# Design review of a nanobody against PndC

The target was the post-segregation killing protein PndC from Enterobacteriaceae: MTVSSTISVFCRDGVFRTVYCHLHGEPTWNGRILHTNYATGQLAEALVEHGDIRCLGPRCDKSAGHTLQNPVDGVTAYYGRDSGFRMDSEAREYRSFMEAIATESTEEVRFH

The starting binder was a nanobody (VHH): EVQLVESGGGLVQAGGSLRLSCVASGITLGDHPIAWYRQPPGNERDWVATILYKRLNYADSVKGRFTVSRDNAKNTLYLQMNSLEPEDTATYYCWDFDDIIWGQGTLVTVSS

Co-folded model of the target and the binder:
Amino acid sequence: MTVSSTISVFCRDGVFRTVYCHLHGEPTWNGRILHTNYATGQLAEALVEHGDIRCLGPRCDKSAGHTLQNPVDGVTAYYGRDSGFRMDSEAREYRSFMEAIATESTEEVRFH
Amino acid sequence: EVQLVESGGGLVQAGGSLRLSCVASGITLGDHPIAWYRQPPGNERDWVATILYKRLNYADSVKGRFTVSRDNAKNTLYLQMNSLEPEDTATYYCWDFDDIIWGQGTLVTVSS
């Protein structure tokens, strides 16, 4: 049904931070969003800061009223930040890209 | 109509075990992020455990005693609770982060 993917970002502290990203629509659409809106290291780090993503959008800062139940158009929806309930959805940290790939499994689209 | 129905609660003595079930209807759980929460009498709902994709995460208070598993053929999530303590007394709920729905809850009472 849905195809899961991951986003891995090499951060300024020297680690890869990897989050789950639920795939809405075709994979090329998510790739365009990442390339267009999260192309710098600072923007990519901000994207993964809030953990696992339900729906990727062009902006990731929390807009007023933005929830999983009532998402604001164009704003990334996070399972943790935007649910109103605690869940462990934090980005996973890896020392290398190969470690991230080996651990996060084979059905992923990866970006950094 | 989308529903989550918890069952398997009951009265058990400290040190005992119970297995709770969360059965979904009207949806296919698949790899949906699902969590168990519990609400002790007179208290707020506390997070217990989450399954997100291939990852299992547990609250520190239940780690090593509780296990989450998923049986997609039965569209069911399980919570195996071992070495139960009186502090585990609560109504247990399952929560589907993708469909934004709670179950009705099942009561667990652990006597000393």

The site consisted mostly of target loops, with Tyr20 and Arg92 contributed by strands. The binder's CDR2 lay against target Tyr20, Asp52 and Arg92, while CDR1 and CDR3 met at target Tyr79. CDR3 also reached target Arg54 and Gln69, and framework aromatics covered the target loop from Phe85 to Asp88. Numbering runs sequentially along each chain and follows no antibody scheme.

All structures and binding changes here were computed from predicted interfaces, and none was measured. Each step was made from the best design so far, called the reference, and compared with it.

Step 1. Binder Asp98 was changed to Glu and Ile100 to Phe. Asp98 had formed a salt bridge with target Arg54 and a hydrogen bond with Tyr79, while Ile100 had rested on target Gln69. The predicted effect on binding was favorable, and both edits entered the reference. Glu98 kept those links and added a hydrogen bond to target His22, though a backbone bond to Arg54 was lost. Phe100 covered target Leu68 as well as Gln69. The broader ring may have suited that loop, but neither edit was tested alone.

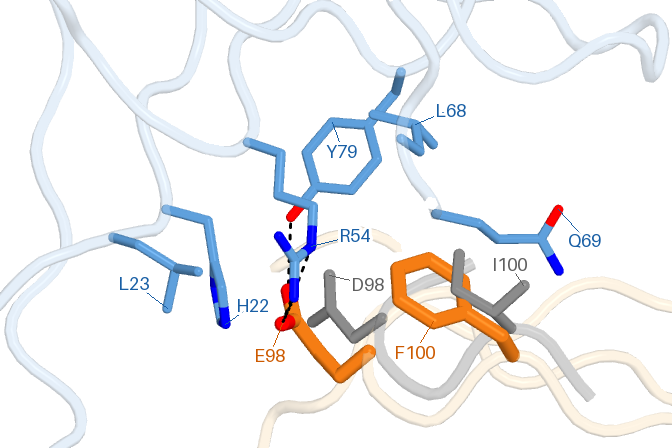
Binder Asp98 to Glu and Ile100 to Phe (old side chains gray, new orange), with target His22, Arg54, Leu68 and Gln69 in blue. In every panel, a dashed line is a polar contact in that particular model; some don't hold up in repeat predictions, and the text doesn't count them.

Step 2. The binder edits were Leu52 to Arg, Tyr53 to Gly and Glu98 to Asp. On the target, Leu52 had contacted Tyr20, Asp52 and Tyr79; Tyr53 had covered Ser4, Tyr20 and Thr106; and Glu98 had engaged His22, Arg54 and Tyr79. Modelled binding was far weaker than in the reference. The variant could not be placed reliably, so its contacts were unknown. A long, charged side chain may have fitted poorly where leucine had met the tyrosine rings.

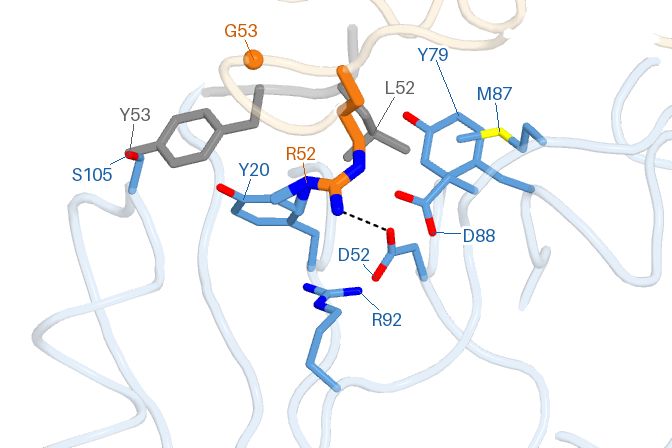
Binder Leu52 to Arg and Tyr53 to Gly, with target Tyr20, Asp52 and Tyr79.

Step 3. Binder Asp31 went to His, Arg55 to Asp and Phe100 to Leu. Asp31 had grazed target His22, Arg55 had paired with target Asp52 beside Arg92, and Phe100 had covered target Leu68 and Gln69. Incorporating these edits was predicted to reduce affinity sharply. No dependable arrangement emerged, although repulsion between the new Asp55 and target Asp52 was a plausible contributor.

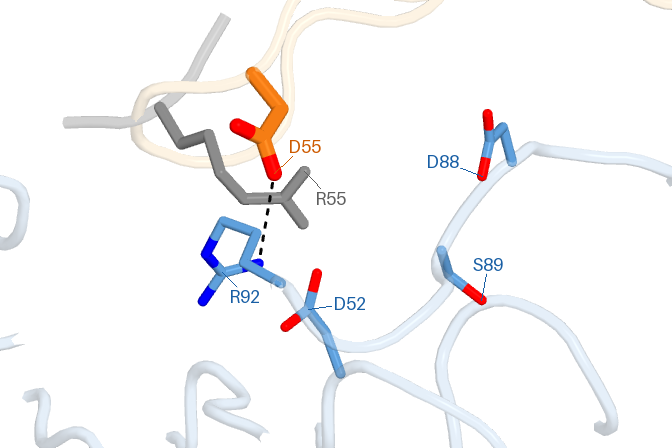
Binder Arg55 to Asp, with target Asp52, Asp88 and Arg92.

Step 4. Binder Asp31, at the edge of target His22, was changed to Asn, alongside Glu98 to Asp at target Arg54 and Phe100 to Ile at target Leu68 and Gln69. The variant's predicted engagement faded. Asn31 nevertheless gained a hydrogen bond to target Ser4, and Asp98 and Ile100 kept their predecessors' partners. The contacts did not explain the decline, though isoleucine offered less packing surface than phenylalanine.

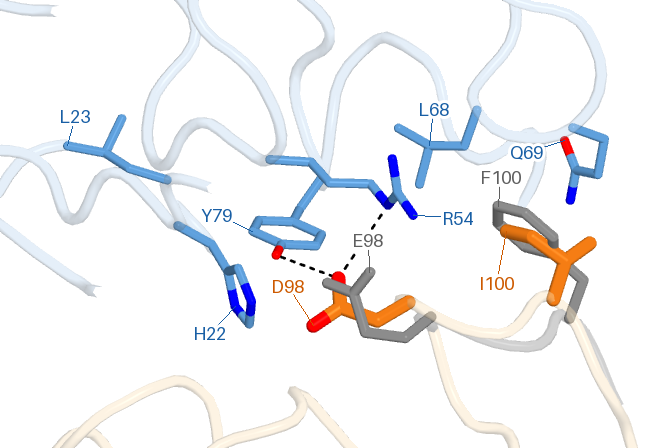
Binder Glu98 to Asp and Phe100 to Ile, with target Arg54, Leu68, Gln69 and Tyr79.

Step 5. The binder edits were His32 to Asp, Pro33 to Val and Tyr53 to Gly. His32 had lacked a consistent partner, Pro33 had rested on target Tyr79, and Tyr53 had covered target Ser4, Tyr20 and Thr106. Computationally, this binder bound better than the reference, and all three edits were carried forward. Val33 reached both target His22 and Tyr79, while Asp32 only brushed His22 and Gly53 only brushed Tyr20. Binder Glu98 traded its hydrogen bond to His22 for packing against Tyr79. A closer fit around these target rings may have outweighed the loss of the binder's tyrosine.

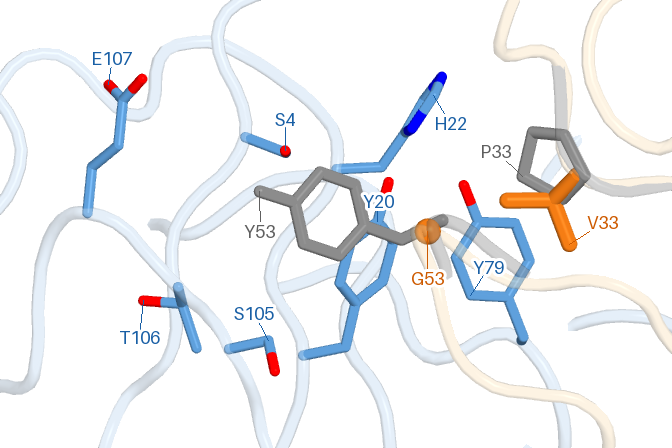
Binder Tyr53 to Gly and Pro33 to Val, with target Tyr20, His22 and Tyr79.

Step 6. Binder Asp32 went to Met, Val33 to Ile and Phe100 to Tyr. The first two had bordered target His22, with Val33 also on Tyr79, and Phe100 had lain against target Leu68 and Gln69. The expected effect was much weaker binding. The complex was too uncertain to interpret. Every edit added bulk, so crowding was possible, but no single position could be blamed.

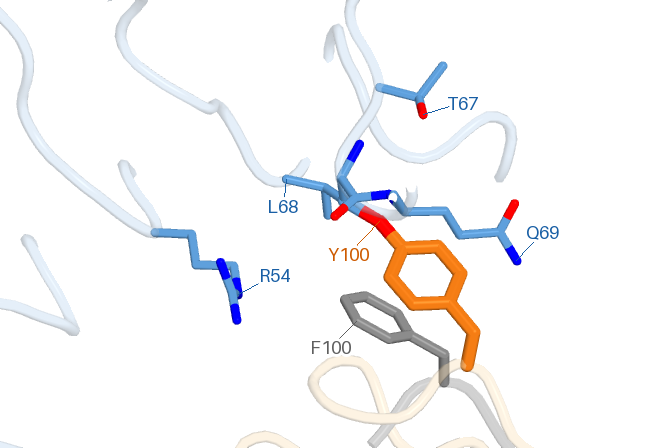
Binder Phe100 to Tyr, with target Arg54, Leu68 and Gln69.

Step 7. Binder Val33 was changed to Ala, Gly53 to Phe and Trp95 to Leu. Val33 had contacted target His22 and Tyr79, Gly53 had skimmed target Tyr20, and Trp95 had leaned on target Phe85. The computed effect on binding was unfavorable. Phe53 covered target Ser4, Tyr20 and Thr106, and both Leu95 and binder Phe100 touched target Phe85. However, Ala33 no longer reached target His22, and binder Glu98 lost hold of both His22 and Tyr79. Added contact at the rim apparently failed to offset a looser center.

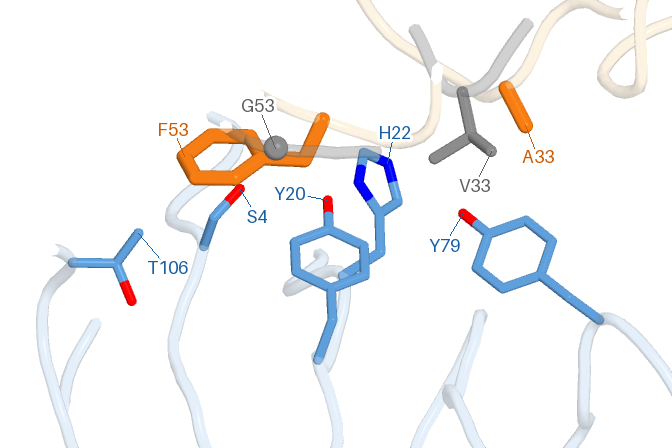
Binder Gly53 to Phe and Val33 to Ala, with target Tyr20, His22 and Tyr79.

Step 8. The binder edits were Asp31 to Tyr and Val33 to Asn. Asp31 had grazed target Thr2 and His22, and Val33 had sat against target His22 and Tyr79. Modelled binding was about as strong as in the reference, which was retained. Tyr31 found no lasting partner, whereas Asn33 hydrogen-bonded to target Tyr20, His22 and Tyr79. Binder Leu52 exchanged target Tyr20 for Met87. The new hydrogen bonds may only have repaid the cost of removing water from the amide.

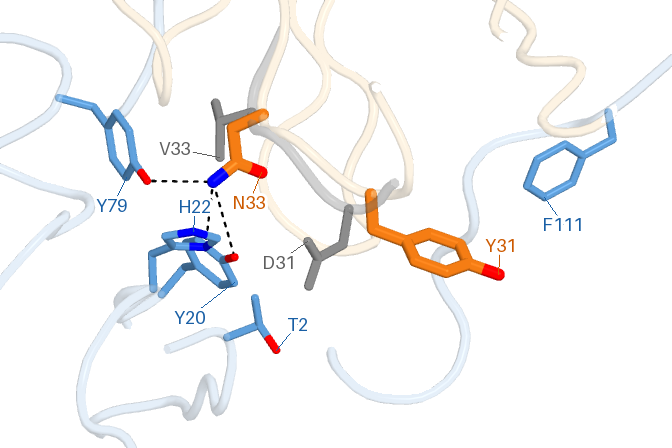
Binder Val33 to Asn and Asp31 to Tyr, with target Tyr20, His22 and Tyr79.

Step 9. Binder Asp31, Leu52 and Arg55 were each changed to Tyr. Asp31 had lightly touched target Thr2 and His22, Leu52 had met target Tyr20 and Asp52, and Arg55 had lain along target Arg92. Incorporating the tyrosines was predicted to reduce affinity. Tyr31 made only glancing contact, Tyr52 hydrogen-bonded to target Asp52 and reached Tyr79, and Tyr55 stayed on Arg92. Binder Glu98 lost its packing against target Tyr79, suggesting that the added rings disturbed the neighboring fit.

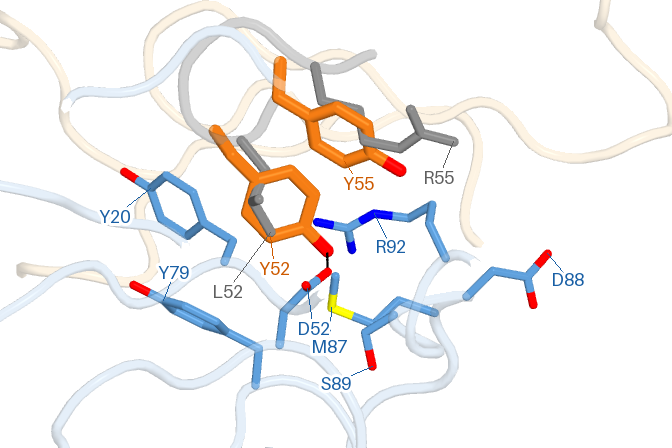
Binder Leu52 to Tyr and Arg55 to Tyr, with target Asp52, Tyr79 and Arg92.

Step 10. Binder Gly53 went to Asp, Arg55 to Leu and Phe100 to His. Gly53 had skimmed target Tyr20, Arg55 had contacted target Arg92, and Phe100 had covered target Leu68 and Gln69. Predicted engagement fell steeply, leaving no trustworthy binding geometry. A more negative CDR2 near target Asp52 and a more polar ring against Leu68 were both possible causes.

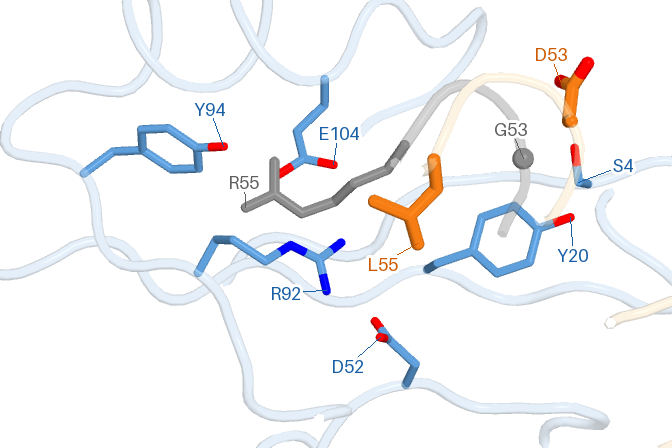
Binder Arg55 to Leu and Gly53 to Asp, overlaid on the reference pose, with target Tyr20, Asp52 and Arg92.

Step 11. The binder edits were Asp31 to Thr and Phe97 to Asn. Asp31 had grazed target Thr2 and His22, whereas Phe97 had nestled among target Leu68, Tyr79, Ser83 and Met87. Computationally, this binder bound far less well than the reference. Thr31 remained peripheral, and Asn97 made only faint contacts. Binder Asp32 gained a salt bridge to target Arg54, but binder Val33, Thr50 and Leu52 all lost some packing. The likeliest explanation was that a small amide could not fill the phenyl ring's largely hydrophobic seat.

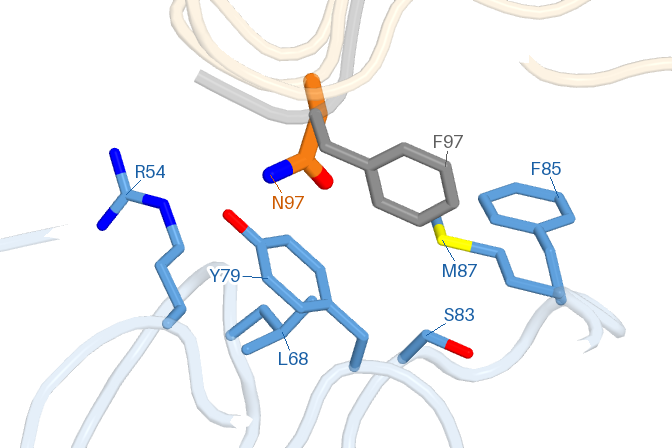
Binder Phe97 to Asn, with target Leu68, Tyr79, Ser83 and Met87.

Step 12. Binder Asn57 was changed to Ser and Glu98 to Arg. Asn57 had hydrogen-bonded to the backbone of target Asp88, and Glu98 had paired with target Arg54 while contacting His22 and Tyr79. The expected result was much weaker binding. Ser57 still touched target Asp88, which gained a salt bridge from binder Arg55, but Arg98 scarcely met target Arg54. Replacing an attractive charge pair with a repulsive one probably drove the loss.

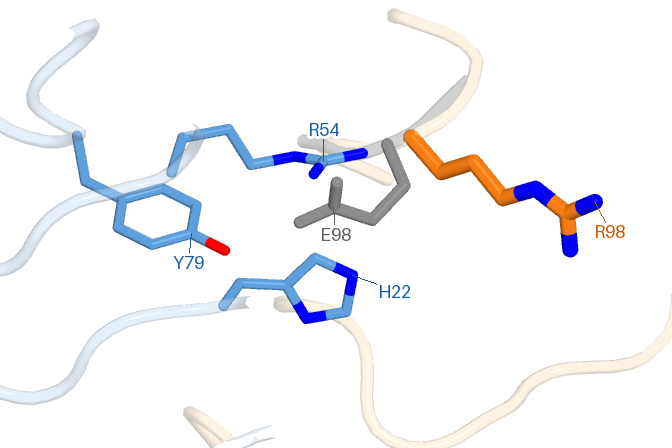
Binder Glu98 to Arg, with target His22, Arg54 and Tyr79.

Step 13. Binder Arg55 went to Lys, Trp95 to Leu and Phe100 to His. Their respective target partners had been Arg92, Phe85, and Leu68 with Gln69. The predicted effect on binding was strongly unfavorable, and the binder's position could not be established. Because lysine preserved the positive charge, the loss of aromatic surface or of arginine's shape may have mattered.

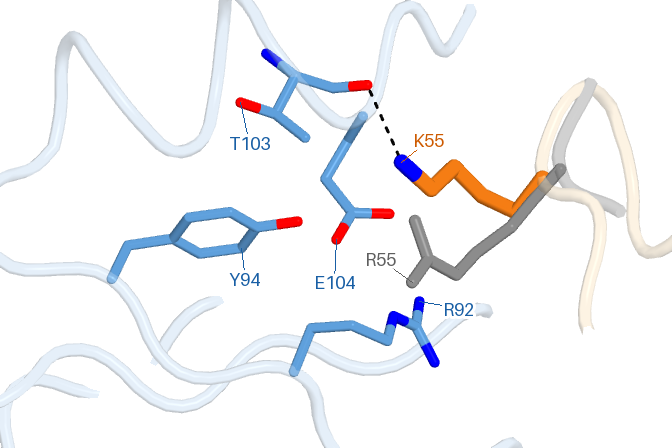
Binder Arg55 to Lys, with target Arg92, Tyr94 and Glu104.

Step 14. The binder edits were Val33 to Met and Arg55 to Tyr. Val33 had touched target His22 and Tyr79, and Arg55 had lain against target Arg92 despite their like charges. Modelled binding was far weaker than in the reference. Met33 kept target Tyr79 but exchanged His22 for Met87. Tyr55 kept target Arg92, reached Tyr20 and hydrogen-bonded to Glu104, while binder Trp47 lost target Arg86. The new contacts may have come at the expense of the original seating.

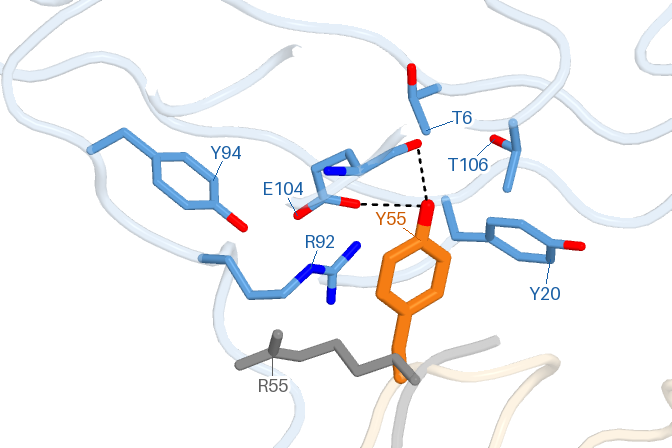
Binder Arg55 to Tyr, with target Tyr20, Arg92 and Glu104.

Step 15. Binder Val33 was changed to Pro, Asn57 to Thr and Glu98 to Asp. Val33 and Glu98 had shared target His22 and Tyr79, Glu98 had also paired with target Arg54, and Asn57 had bonded to the backbone of target Asp88. Incorporating these edits lowered the computed affinity. Pro33 kept valine's partners, but Thr57 only brushed Asp88. Asp98 held the salt bridge and hydrogen-bonded to His22, yet lost Tyr79. Weaker anchoring at target Tyr79 and Asp88 may have accounted for the decline.

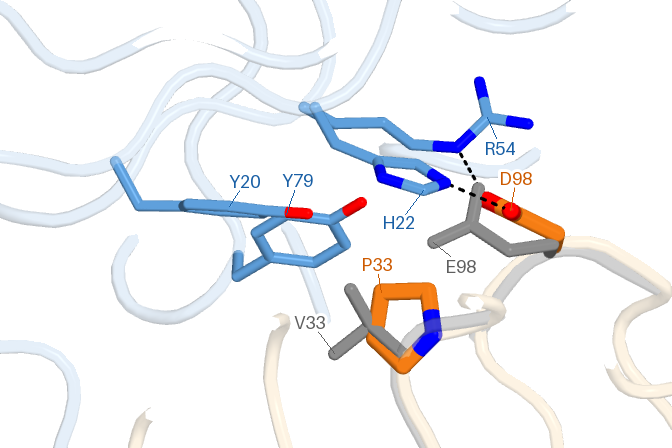
Binder Glu98 to Asp and Val33 to Pro, with target His22, Arg54 and Tyr79.

Step 16. Binder Lys54 went to Arg, Glu98 to Gln and Phe100 to Trp. Lys54 had skimmed target Ser105, Glu98 had supplied the salt bridge to target Arg54, and Phe100 had covered target Leu68 and Gln69. Predicted engagement dropped sharply, and the binder shifted on the site. Its new arginine met target Thr106 and Glu107, while Trp100 lay on target Gln69, Ser83 and Phe85. Gln98 hardly reached target Arg54, which paired with binder Asp32 instead. Losing the charge at 98 and enlarging the ring at 100 may both have displaced CDR3.

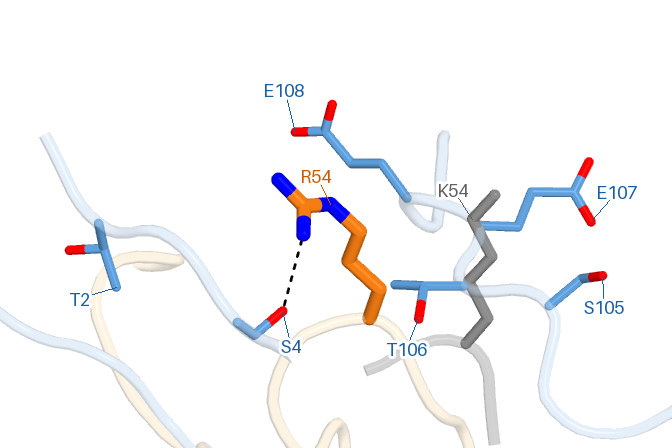
Binder Lys54 to Arg, with target Ser105, Thr106 and Glu107.

Step 17. The binder edits were Lys54 to Gly, Asn57 to Thr and Glu98 to Asp. Lys54 had grazed target Ser105, Asn57 had bonded to target Asp88, and Glu98 had engaged target His22, Arg54 and Tyr79. Computationally, this binder bound better than the reference and replaced it. Gly54 remained marginal, and Thr57 rested on Asp88. Asp98 hydrogen-bonded to His22 and Tyr79 and held target Arg54 through both a salt bridge and a backbone hydrogen bond. Binder Asp31 took over from Val33 against target His22, and binder Phe97 reached target Phe85. Step 15 had shared Thr57 and Asp98, so the difference lay in keeping Val33, introducing Gly54, or both.

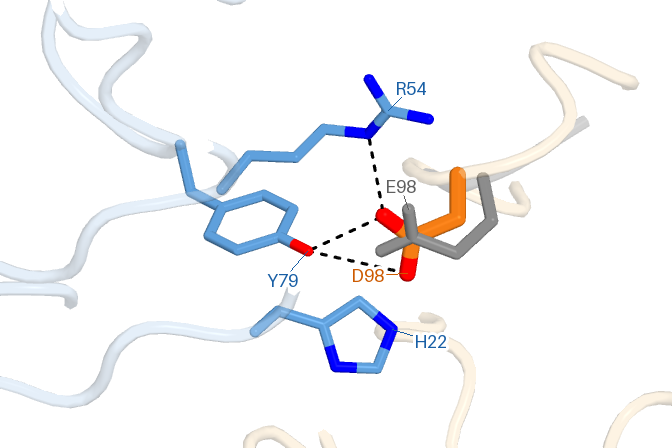
Binder Glu98 to Asp, with target His22, Arg54 and Tyr79.

The best design overall came from step 17: EVQLVESGGGLVQAGGSLRLSCVASGITLGDDVIAWYRQPPGNERDWVATILGGRLTYADSVKGRFTVSRDNAKNTLYLQMNSLEPEDTATYYCWDFDDFIWGQGTLVTVSS

It differed from the start by His32 to Asp, Pro33 to Val, Tyr53 to Gly, Lys54 to Gly, Asn57 to Thr and Ile100 to Phe. It was predicted to bind far better than the starting nanobody, with moderate confidence in the modelled interface.

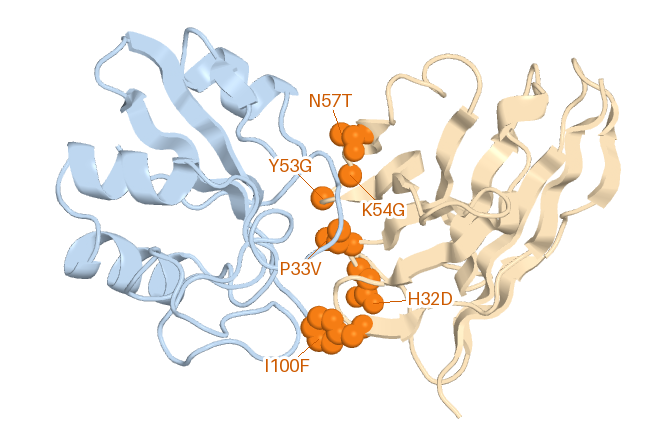
The final complex, with the target pale blue, the binder pale orange and side chains that differ from the start as orange spheres.

Against PndC, the predictions favored an aromatic core beside an acidic anchor. Binder Phe97 sat among target Tyr79, Phe85 and Met87, and binder Phe100 covered target Leu68 and Gln69. Binder Tyr37, Trp47, Trp95 and Trp102 lined the target's Phe85 loop, although of these only Trp95 was varied. At binder position 98, either Asp or Glu could pair with target Arg54, and the best designs also bonded it to target Tyr79. Around this core, the favored binders had a compact residue at 33 (Val, with Asn apparently tolerated), Leu at 52 and Arg at 55 near target Asp52. Positions 53 and 54 needed no side chain.

The predictions argued against neutralizing or reversing the charge at binder position 98, placing a small polar residue at 97, or adding bulk at 33 or 52. Every variant that replaced Arg55, Trp95 or Phe100 also had weaker predicted binding. All of these edits came in combinations, so the preference at any one position remained an inference.